# Side-chain swaps in a minibinder for Plasmodium falciparum cofilin

Our target is cofilin/actin-depolymerizing factor homolog 1 from Plasmodium falciparum.

Target sequence: MISGIRVNDNCVTEFNNMKIRKTCGWIIFVIQNCEIIIHSKGASTTLTELVQSIDKNNEIQCAYVVFDAVSKIHFFMYARESSNSRDRMTYASSKQAILKKIEGVNVLTSVIESAQDVADLK

Starting minibinder: SFRGMSDEQVLDTAYKIGFRIAMQGASEEFIDRLVGSLKRVEGDPGDEALQAEFLALVEEYEN

Predicted starting complex, target first:
Amino acid sequence: MISGIRVNDNCVTEFNNMKIRKTCGWIIFVIQNCEIIIHSKGASTTLTELVQSIDKNNEIQCAYVVFDAVSKIHFFMYARESSNSRDRMTYASSKQAILKKIEGVNVLTSVIESAQDVADLK
Amino acid sequence: SFRGMSDEQVLDTAYKIGFRIAMQGASEEFIDRLVGSLKRVEGDPGDEALQAEFLALVEEYEN
């Protein structure tokens, strides 16, 4: 749980590449060593398939995700049901740090806990 | 209220409350105050004065 967490500059660079140059379809960010960093990024897929892949990767307990749905870019916080409350609080309290650095996202206000939570999103 | 809770229960409860407040759109300044209080509780979860400090912030947000 951290106040004053910093955002790695690569997060902003790669987000802008995705948004403007369409270099990938999604980016997953994680907090490591008091810093928001890129975990992974990848080619266009469906949002359900992306979150299903996160559900299956136990390494990821909490994350921020940007997803290019073409008409808009979704931003959301992912936190699986088994994630501990300290990690959930850390990500919730740090969300504005990354949101201040990226523009043009549709922010989902509810936490995404599994692929079921995105089944109705376009 | 943290009455009757173990240290682990105090921390888990405080984090869950803080999470709810942070997700409800509390200001960045208020979240920083909340995180500072949580860090103090982490240092001594059984300390009733630190618990009361945290609960006062929760009450401040709710009013």
């Amino acid at each position: 749980m951290i106040s004053g967490i910093r955002v790695n500059d690569n997060c902003v660079t790669e987000f802008n590449n995705m948004k403007i140059r369409k270099t990938c379809g999604w980016i997953i960010f994680v907090i490591q060593n008091c810093e928001i960093i890129i975990h992974s990024k990848g080619a266009s897929t469906t949002l359900t398939e992306l979150v299903q892949s996160i559900d299956k990767n136990n390494e990821i307990q909490c994350a921020y995700v940007v997803f290019d749905a073409v008409s808009k870019i979704h931003f959301f916080m992912y936190a699986r049901e088994s994630s501990n409350s300290r990690d959930r609080m850390t990500y919730a309290s740090s969300k504005q740090a990354i949101l201040k650095k990226i523009e043009g996202v549709n922010v989902l206000t509810s936490v995404i806990e599994s692929a079921q939570d995105v089944a109705d999103l376009k | 209220s943290f009455r009757g809770m173990s240290d682990e229960q105090v921390l888990d409860t405080a984090y869950k409350i803080g999470f709810r407040i942070a997700m409800q759109g509390a200001s960045e300044e208020f979240i920083d105050r909340l995180v500072g209080s949580l860090k103090r509780v982490e240092g001594d979860p059984g300390d009733e004065a630190l618990q009361a400090e945290f609960l006062a912030l929760v009450e401040e947000y709710e009013n």

Every structure and change in binding described here is predicted, and none is measured.

## E42D

We begin with E42D, in the binder's second helix, and computed binding goes down slightly. Glu42 forms a salt bridge with the target's Arg86, and aspartate keeps it. The shorter side chain may hold that bridge less comfortably, and new contacts elsewhere don't make up the difference. We keep Glu42.

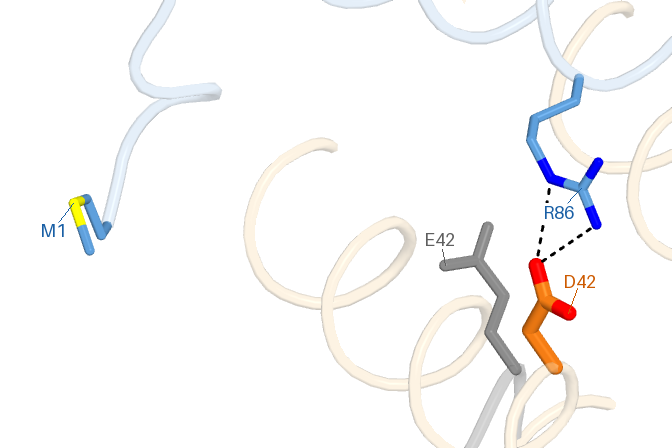
E42D with target Met1 and Arg86, showing the old side chain in gray, the new one in orange and target residues in blue. Each close-up shows one of several predicted models, with close polar atoms joined by dashes; some don't hold up in repeat predictions, and the text doesn't count them.

## D12S

Over in the first helix, D12S ranks lower than the starting design. Asp12 makes a hydrogen bond to the target's Ser85, whereas serine only grazes that residue. Serine can form hydrogen bonds too, but it probably lacks the reach here. Asp12 stays.

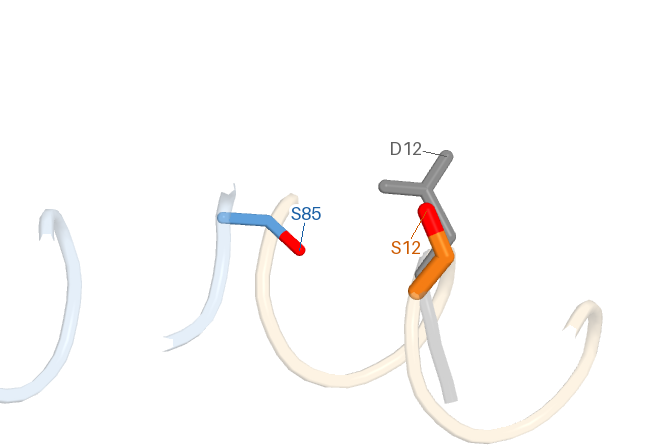
D12S beside the target's Ser85.

## F19Y and K39Y

Now take F19Y and K39Y together, one in each helix. The pair comes out far behind in the prediction. Phe19 had rested against the target's Met77, Arg88, Met89, Ala92 and Val111, while Lys39 just brushed target Ser3. The variant cannot be placed reliably. A hydroxyl may be unwelcome on the largely nonpolar patch under Phe19, but we can't separate the swaps, and we drop both.

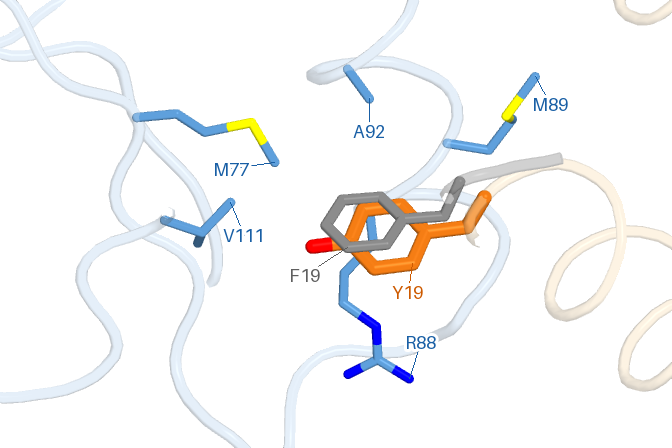
F19Y among target Met77, Arg88, Met89, Ala92 and Val111.

## I31L

With I31L, in the second helix, computed binding goes up. Ile31 sits against the target's Ser93, and leucine hardly meets it, so the contacts don't explain the gain. Leucine generally suits a helix better than isoleucine, which may contribute. This becomes the best design so far.

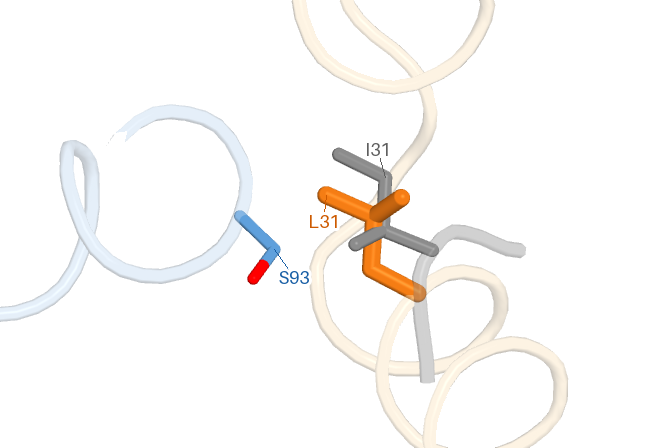
I31L next to target Ser93.

## K39Y

On that background, K39Y alone ranks lower. Lysine's faint contact with target Ser3 gives way to tyrosine lying against target Val111, and the binder sits differently on the target. That suggests the new contact comes with a less favorable arrangement overall. We stay with Lys39.

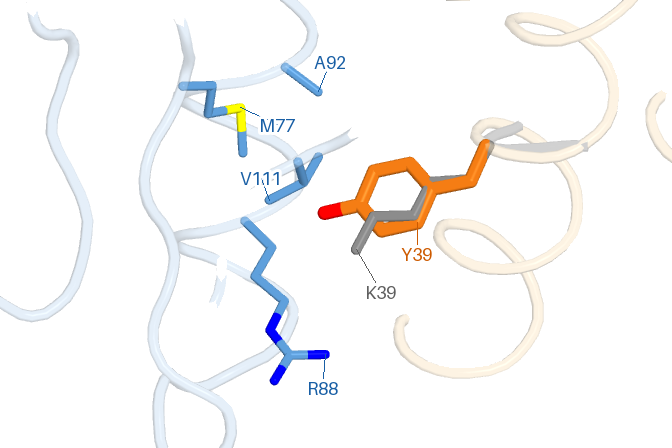
K39Y with target Met77, Arg88, Ala92 and Val111, the old binder overlaid on the new pose.

## F19M

Back in the first helix, F19M comes out ahead in the prediction. Phe19 contacts the target's Arg88, Met89, Ala92 and Val111, and methionine retains only Arg88 and Met89. Lost contacts hardly account for a gain, though a flexible nonpolar chain might settle more easily in this setting. We carry Met19 forward with Leu31.

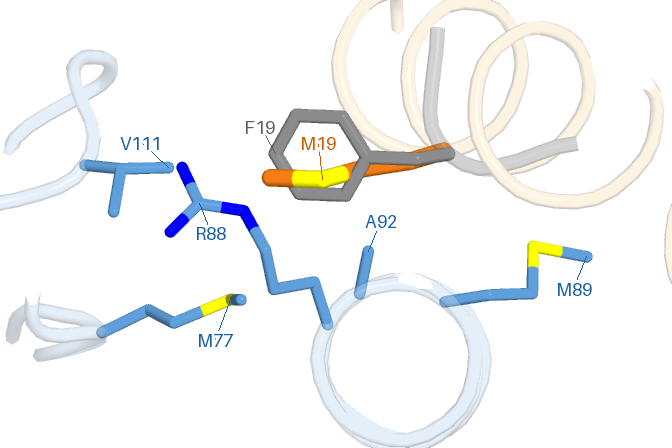
F19M facing target Met77, Arg88, Met89, Ala92 and Val111.

## D44N

The swap D44N removes a charge from a binder loop and leaves computed binding about level. Neither side chain has a lasting contact with the target, which probably explains the indifference. Contacts appear elsewhere, with target Met1 and the backbone of Ile2, but bring no clear benefit. We retain Asp44.

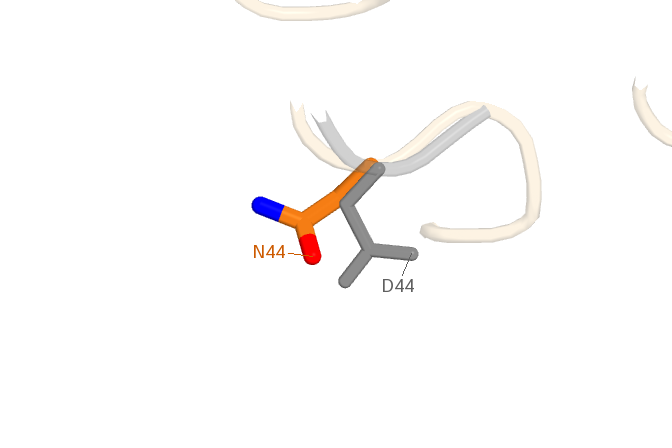
D44N, with no target residue near enough to draw.

## K16L and M23I

This round pairs K16L with M23I in the first helix, and computed binding falls steeply. Lys16 had skimmed the target's Ser85, and Met23 had leaned on its Ala92 and Val111. Afterward there is no dependable docked structure to read. Branched isoleucine might miss what methionine reaches, or losing the lysine might matter. Neither swap stays.

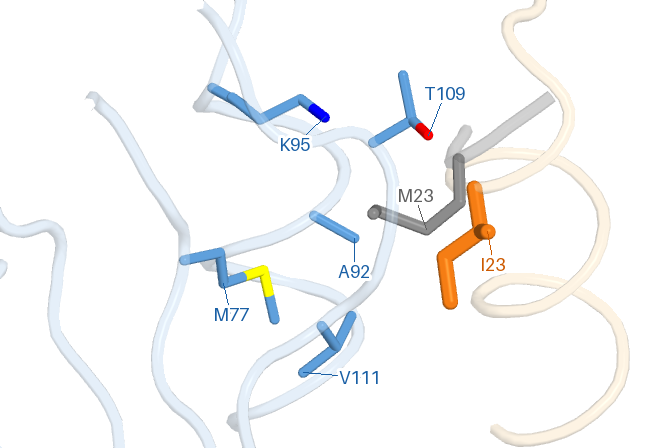
M23I with target Met77, Ala92, Lys95, Thr109 and Val111.

## G18L and K39I

Combining G18L in the first helix with K39I in the second gives a design that ranks far lower. Gly18 and Lys39 had only glancing contacts, with target Met89 and Ser3 respectively, and the variant's placement is uncertain. Leucine could be too bulky for the space glycine leaves, though this pair can't establish that. We set both aside.

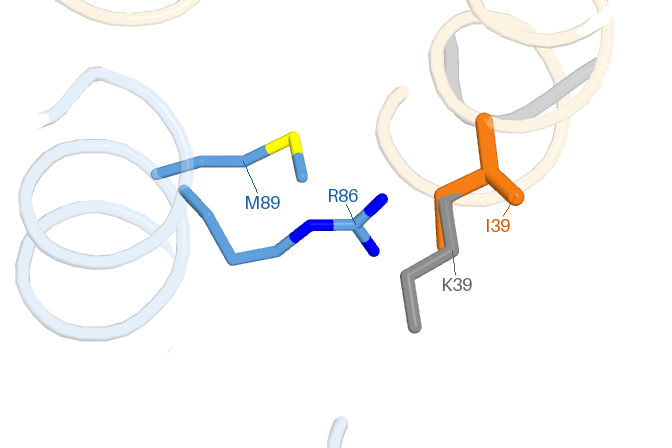
K39I with target Arg86 and Met89, the old binder superimposed on the new pose.

## V35D and E42Q

With V35D and E42Q, both in the second helix, computed binding goes down sharply. Val35 lies against the target's Ile2 and Ser3, and aspartate keeps only Ile2, putting a charge beside a hydrocarbon side chain. Meanwhile, Gln42 reduces the salt bridge with target Arg86 to a hydrogen bond. Either change could be costly, despite added packing from binder Leu31 and Leu34. We keep neither.

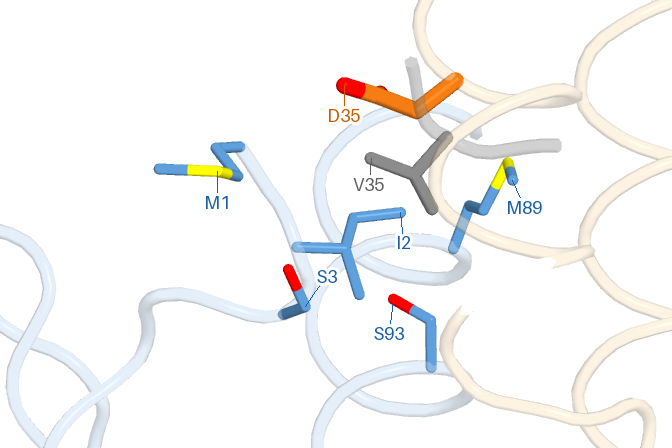
V35D amid target Met1, Ile2, Ser3, Met89 and Ser93.

## A22N and D32I

Next come A22N and D32I, which land far behind in the prediction. In the first helix, Ala22 had fitted against target Ala92 and Ser93. In the second, Asp32 had lightly touched target Met1, Ile2 and Ser3. No trustworthy pose emerges for the variant. Asparagine may crowd alanine's snug site, but its effect isn't isolated. Both are discarded.

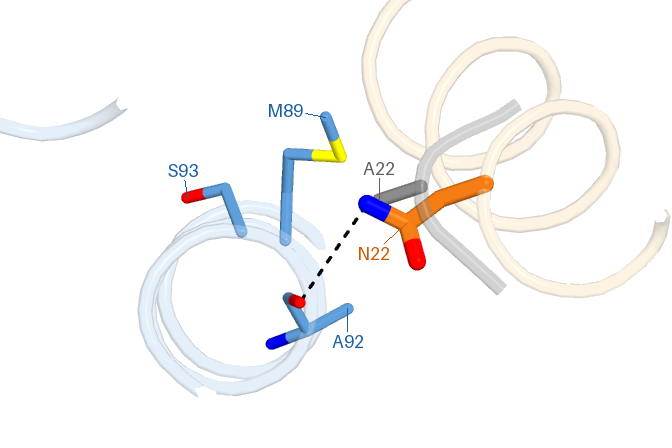
A22N opposite target Met89, Ala92 and Ser93.

## M19Y

The single swap M19Y ranks lower than the best design so far. Tyrosine keeps methionine's contacts with target Arg88 and Met89 and adds Ala92, so more contact is again no guarantee. One plausible cost is bringing a polar hydroxyl onto a mostly greasy surface. Met19 remains.

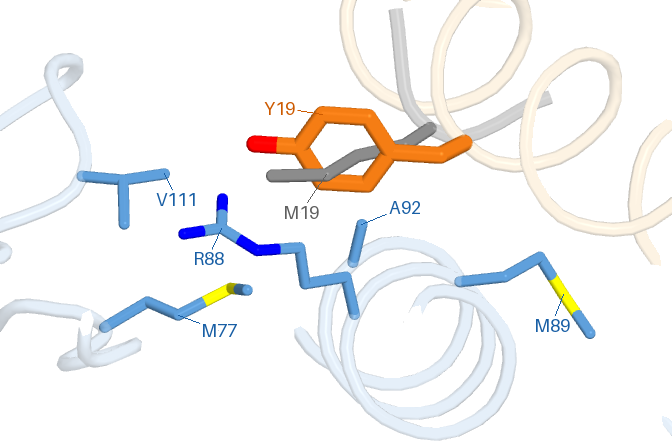
M19Y against target Met77, Arg88, Met89, Ala92 and Val111.

## K16E and M19Y

Put K16E together with M19Y, and computed binding drops a long way. Lys16 had been at the edge of target Ser85, and Met19 against target Arg88 and Met89, but now the binder finds no convincing position. Since tyrosine alone costs less, the charge reversal appears to add harm, at least alongside it. Lysine's slight contact doesn't tell us why. Neither is carried forward.

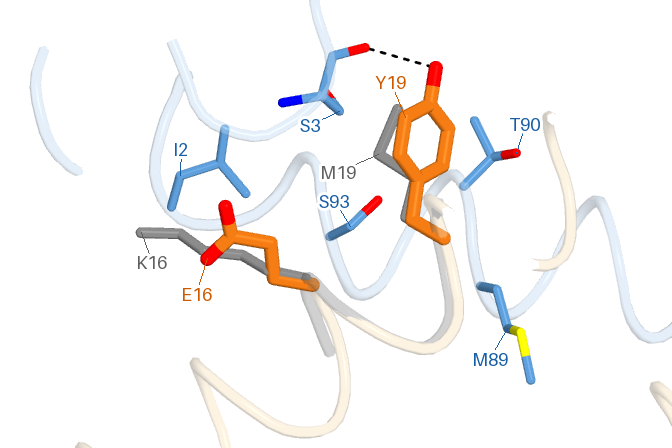
M19Y and K16E with target Ile2, Ser3, Met89, Thr90 and Ser93, the old binder laid over the new pose.

## L31Q

In the second helix, L31Q comes out behind in the prediction. Leucine only grazes target Ser93, while glutamine settles against target Ile2. An amide is probably a poor partner for that nonpolar side chain, and it may support the binder's own fold less well. We hold on to Leu31.

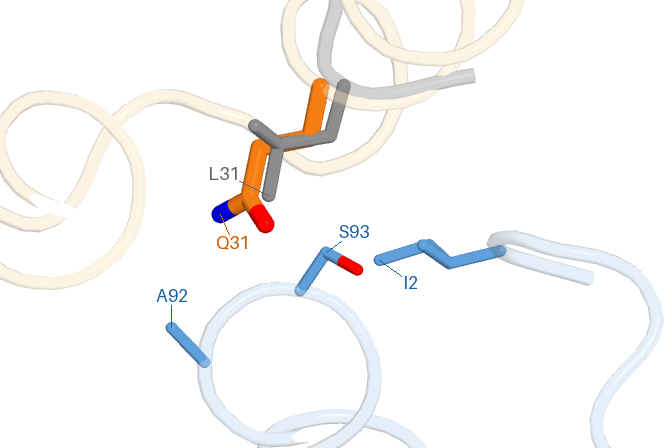
L31Q near target Ile2, Ala92 and Ser93.

## G18V and K39Y

This round combines G18V with K39Y, and computed binding goes up. Glycine scarcely reached the target's Met89, and valine now rests against it. Tyrosine trades lysine's marginal contact with target Ser3 for an equally marginal one with Arg86. Valine filling a small hydrophobic gap is an attractive explanation, especially as K39Y lost earlier. But that was with Phe19 in the binder, and we haven't seen G18V alone, so the pair shares the credit. Both go forward.

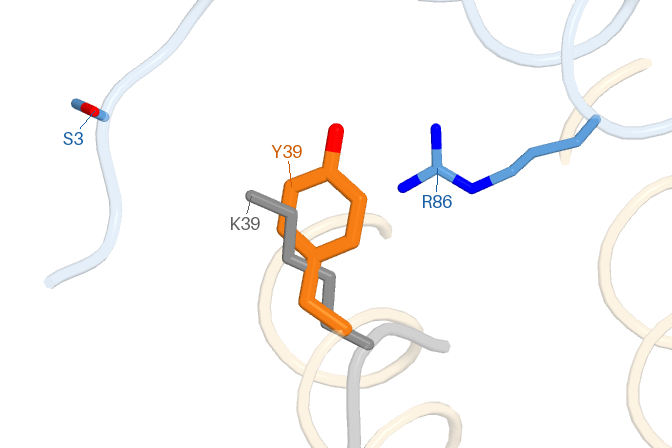
K39Y with the target's Ser3 and Arg86.

## D32I and V35T

Together, the second-helix swaps D32I and V35T rank lower. Isoleucine contacts target Met1 and Ile2, where aspartate had only brushed Ile2. Val35 had skimmed target Ser93, and threonine skims Ile2 and Ser3 as well. Across in the first helix, Met19 loses target Ala92 and Ala22 loses target Ser93, so the local gain may come at that helix's expense. We leave both out.

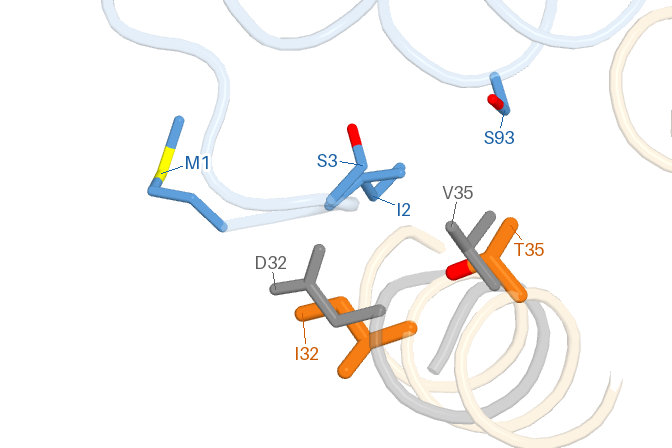
D32I and V35T with target Met1, Ile2, Ser3 and Ser93.

## M19F

The swap M19F restores phenylalanine and comes out ahead in the prediction. Methionine here contacts target Arg88, Met89 and Ala92, and the ring keeps these while reaching Val111. Notice that the earlier preference has reversed. The binder has since acquired Val18 and Tyr39, which may seat the ring more favorably. We keep Phe19.

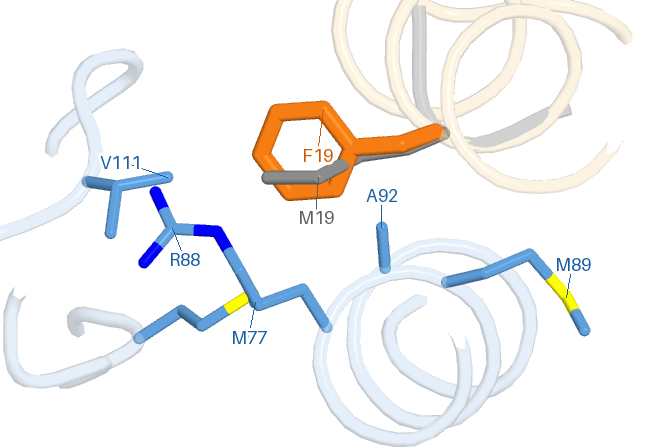
M19F alongside target Met77, Arg88, Met89, Ala92 and Val111.

## G18V, I31L and K39Y together

The best design overall differs from the start by G18V, I31L and K39Y. It ranks far higher, and its interface is predicted with confidence.

Final sequence: SFRGMSDEQVLDTAYKIVFRIAMQGASEEFLDRLVGSLYRVEGDPGDEALQAEFLALVEEYEN

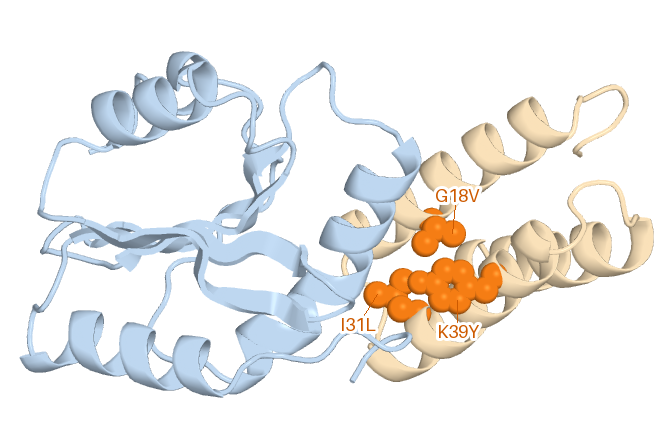
The final complex, with the target in pale blue, the binder in pale orange and side chains that differ from the start as orange spheres.

So what does this target want? The predictions favor a nonpolar binder face over the target's Met89, Ala92 and Val111. The binder's Tyr15, Val18, Phe19 and Leu38 gather around target Met89, while its small Ala22 and flexible Met23 cover target Ala92. Binder position 19 favors phenylalanine or methionine, depending on its surroundings. Position 31 favors leucine over isoleucine or glutamine. Val35 and Tyr39 meet target Ser3, though that tyrosine comes out ahead only when paired with Val18.

Around this face, the modelled interface uses acidic binder residues: Asp12 hydrogen-bonds to target Ser85, and Glu42 and Glu28 form salt bridges with target Arg86 and Lys100 respectively. The roles of binder Tyr15, Glu28 and Leu38 rest on contacts alone, since none is varied.

The predictions argue against shortening the binder's side chains at 12 and, mildly, 42, and against tyrosine at 19, especially with glutamate at 16. More tentatively, because the swaps come in pairs, they discourage leucine at 18, asparagine at 22, isoleucine at 23 or 32, and polar side chains at 35.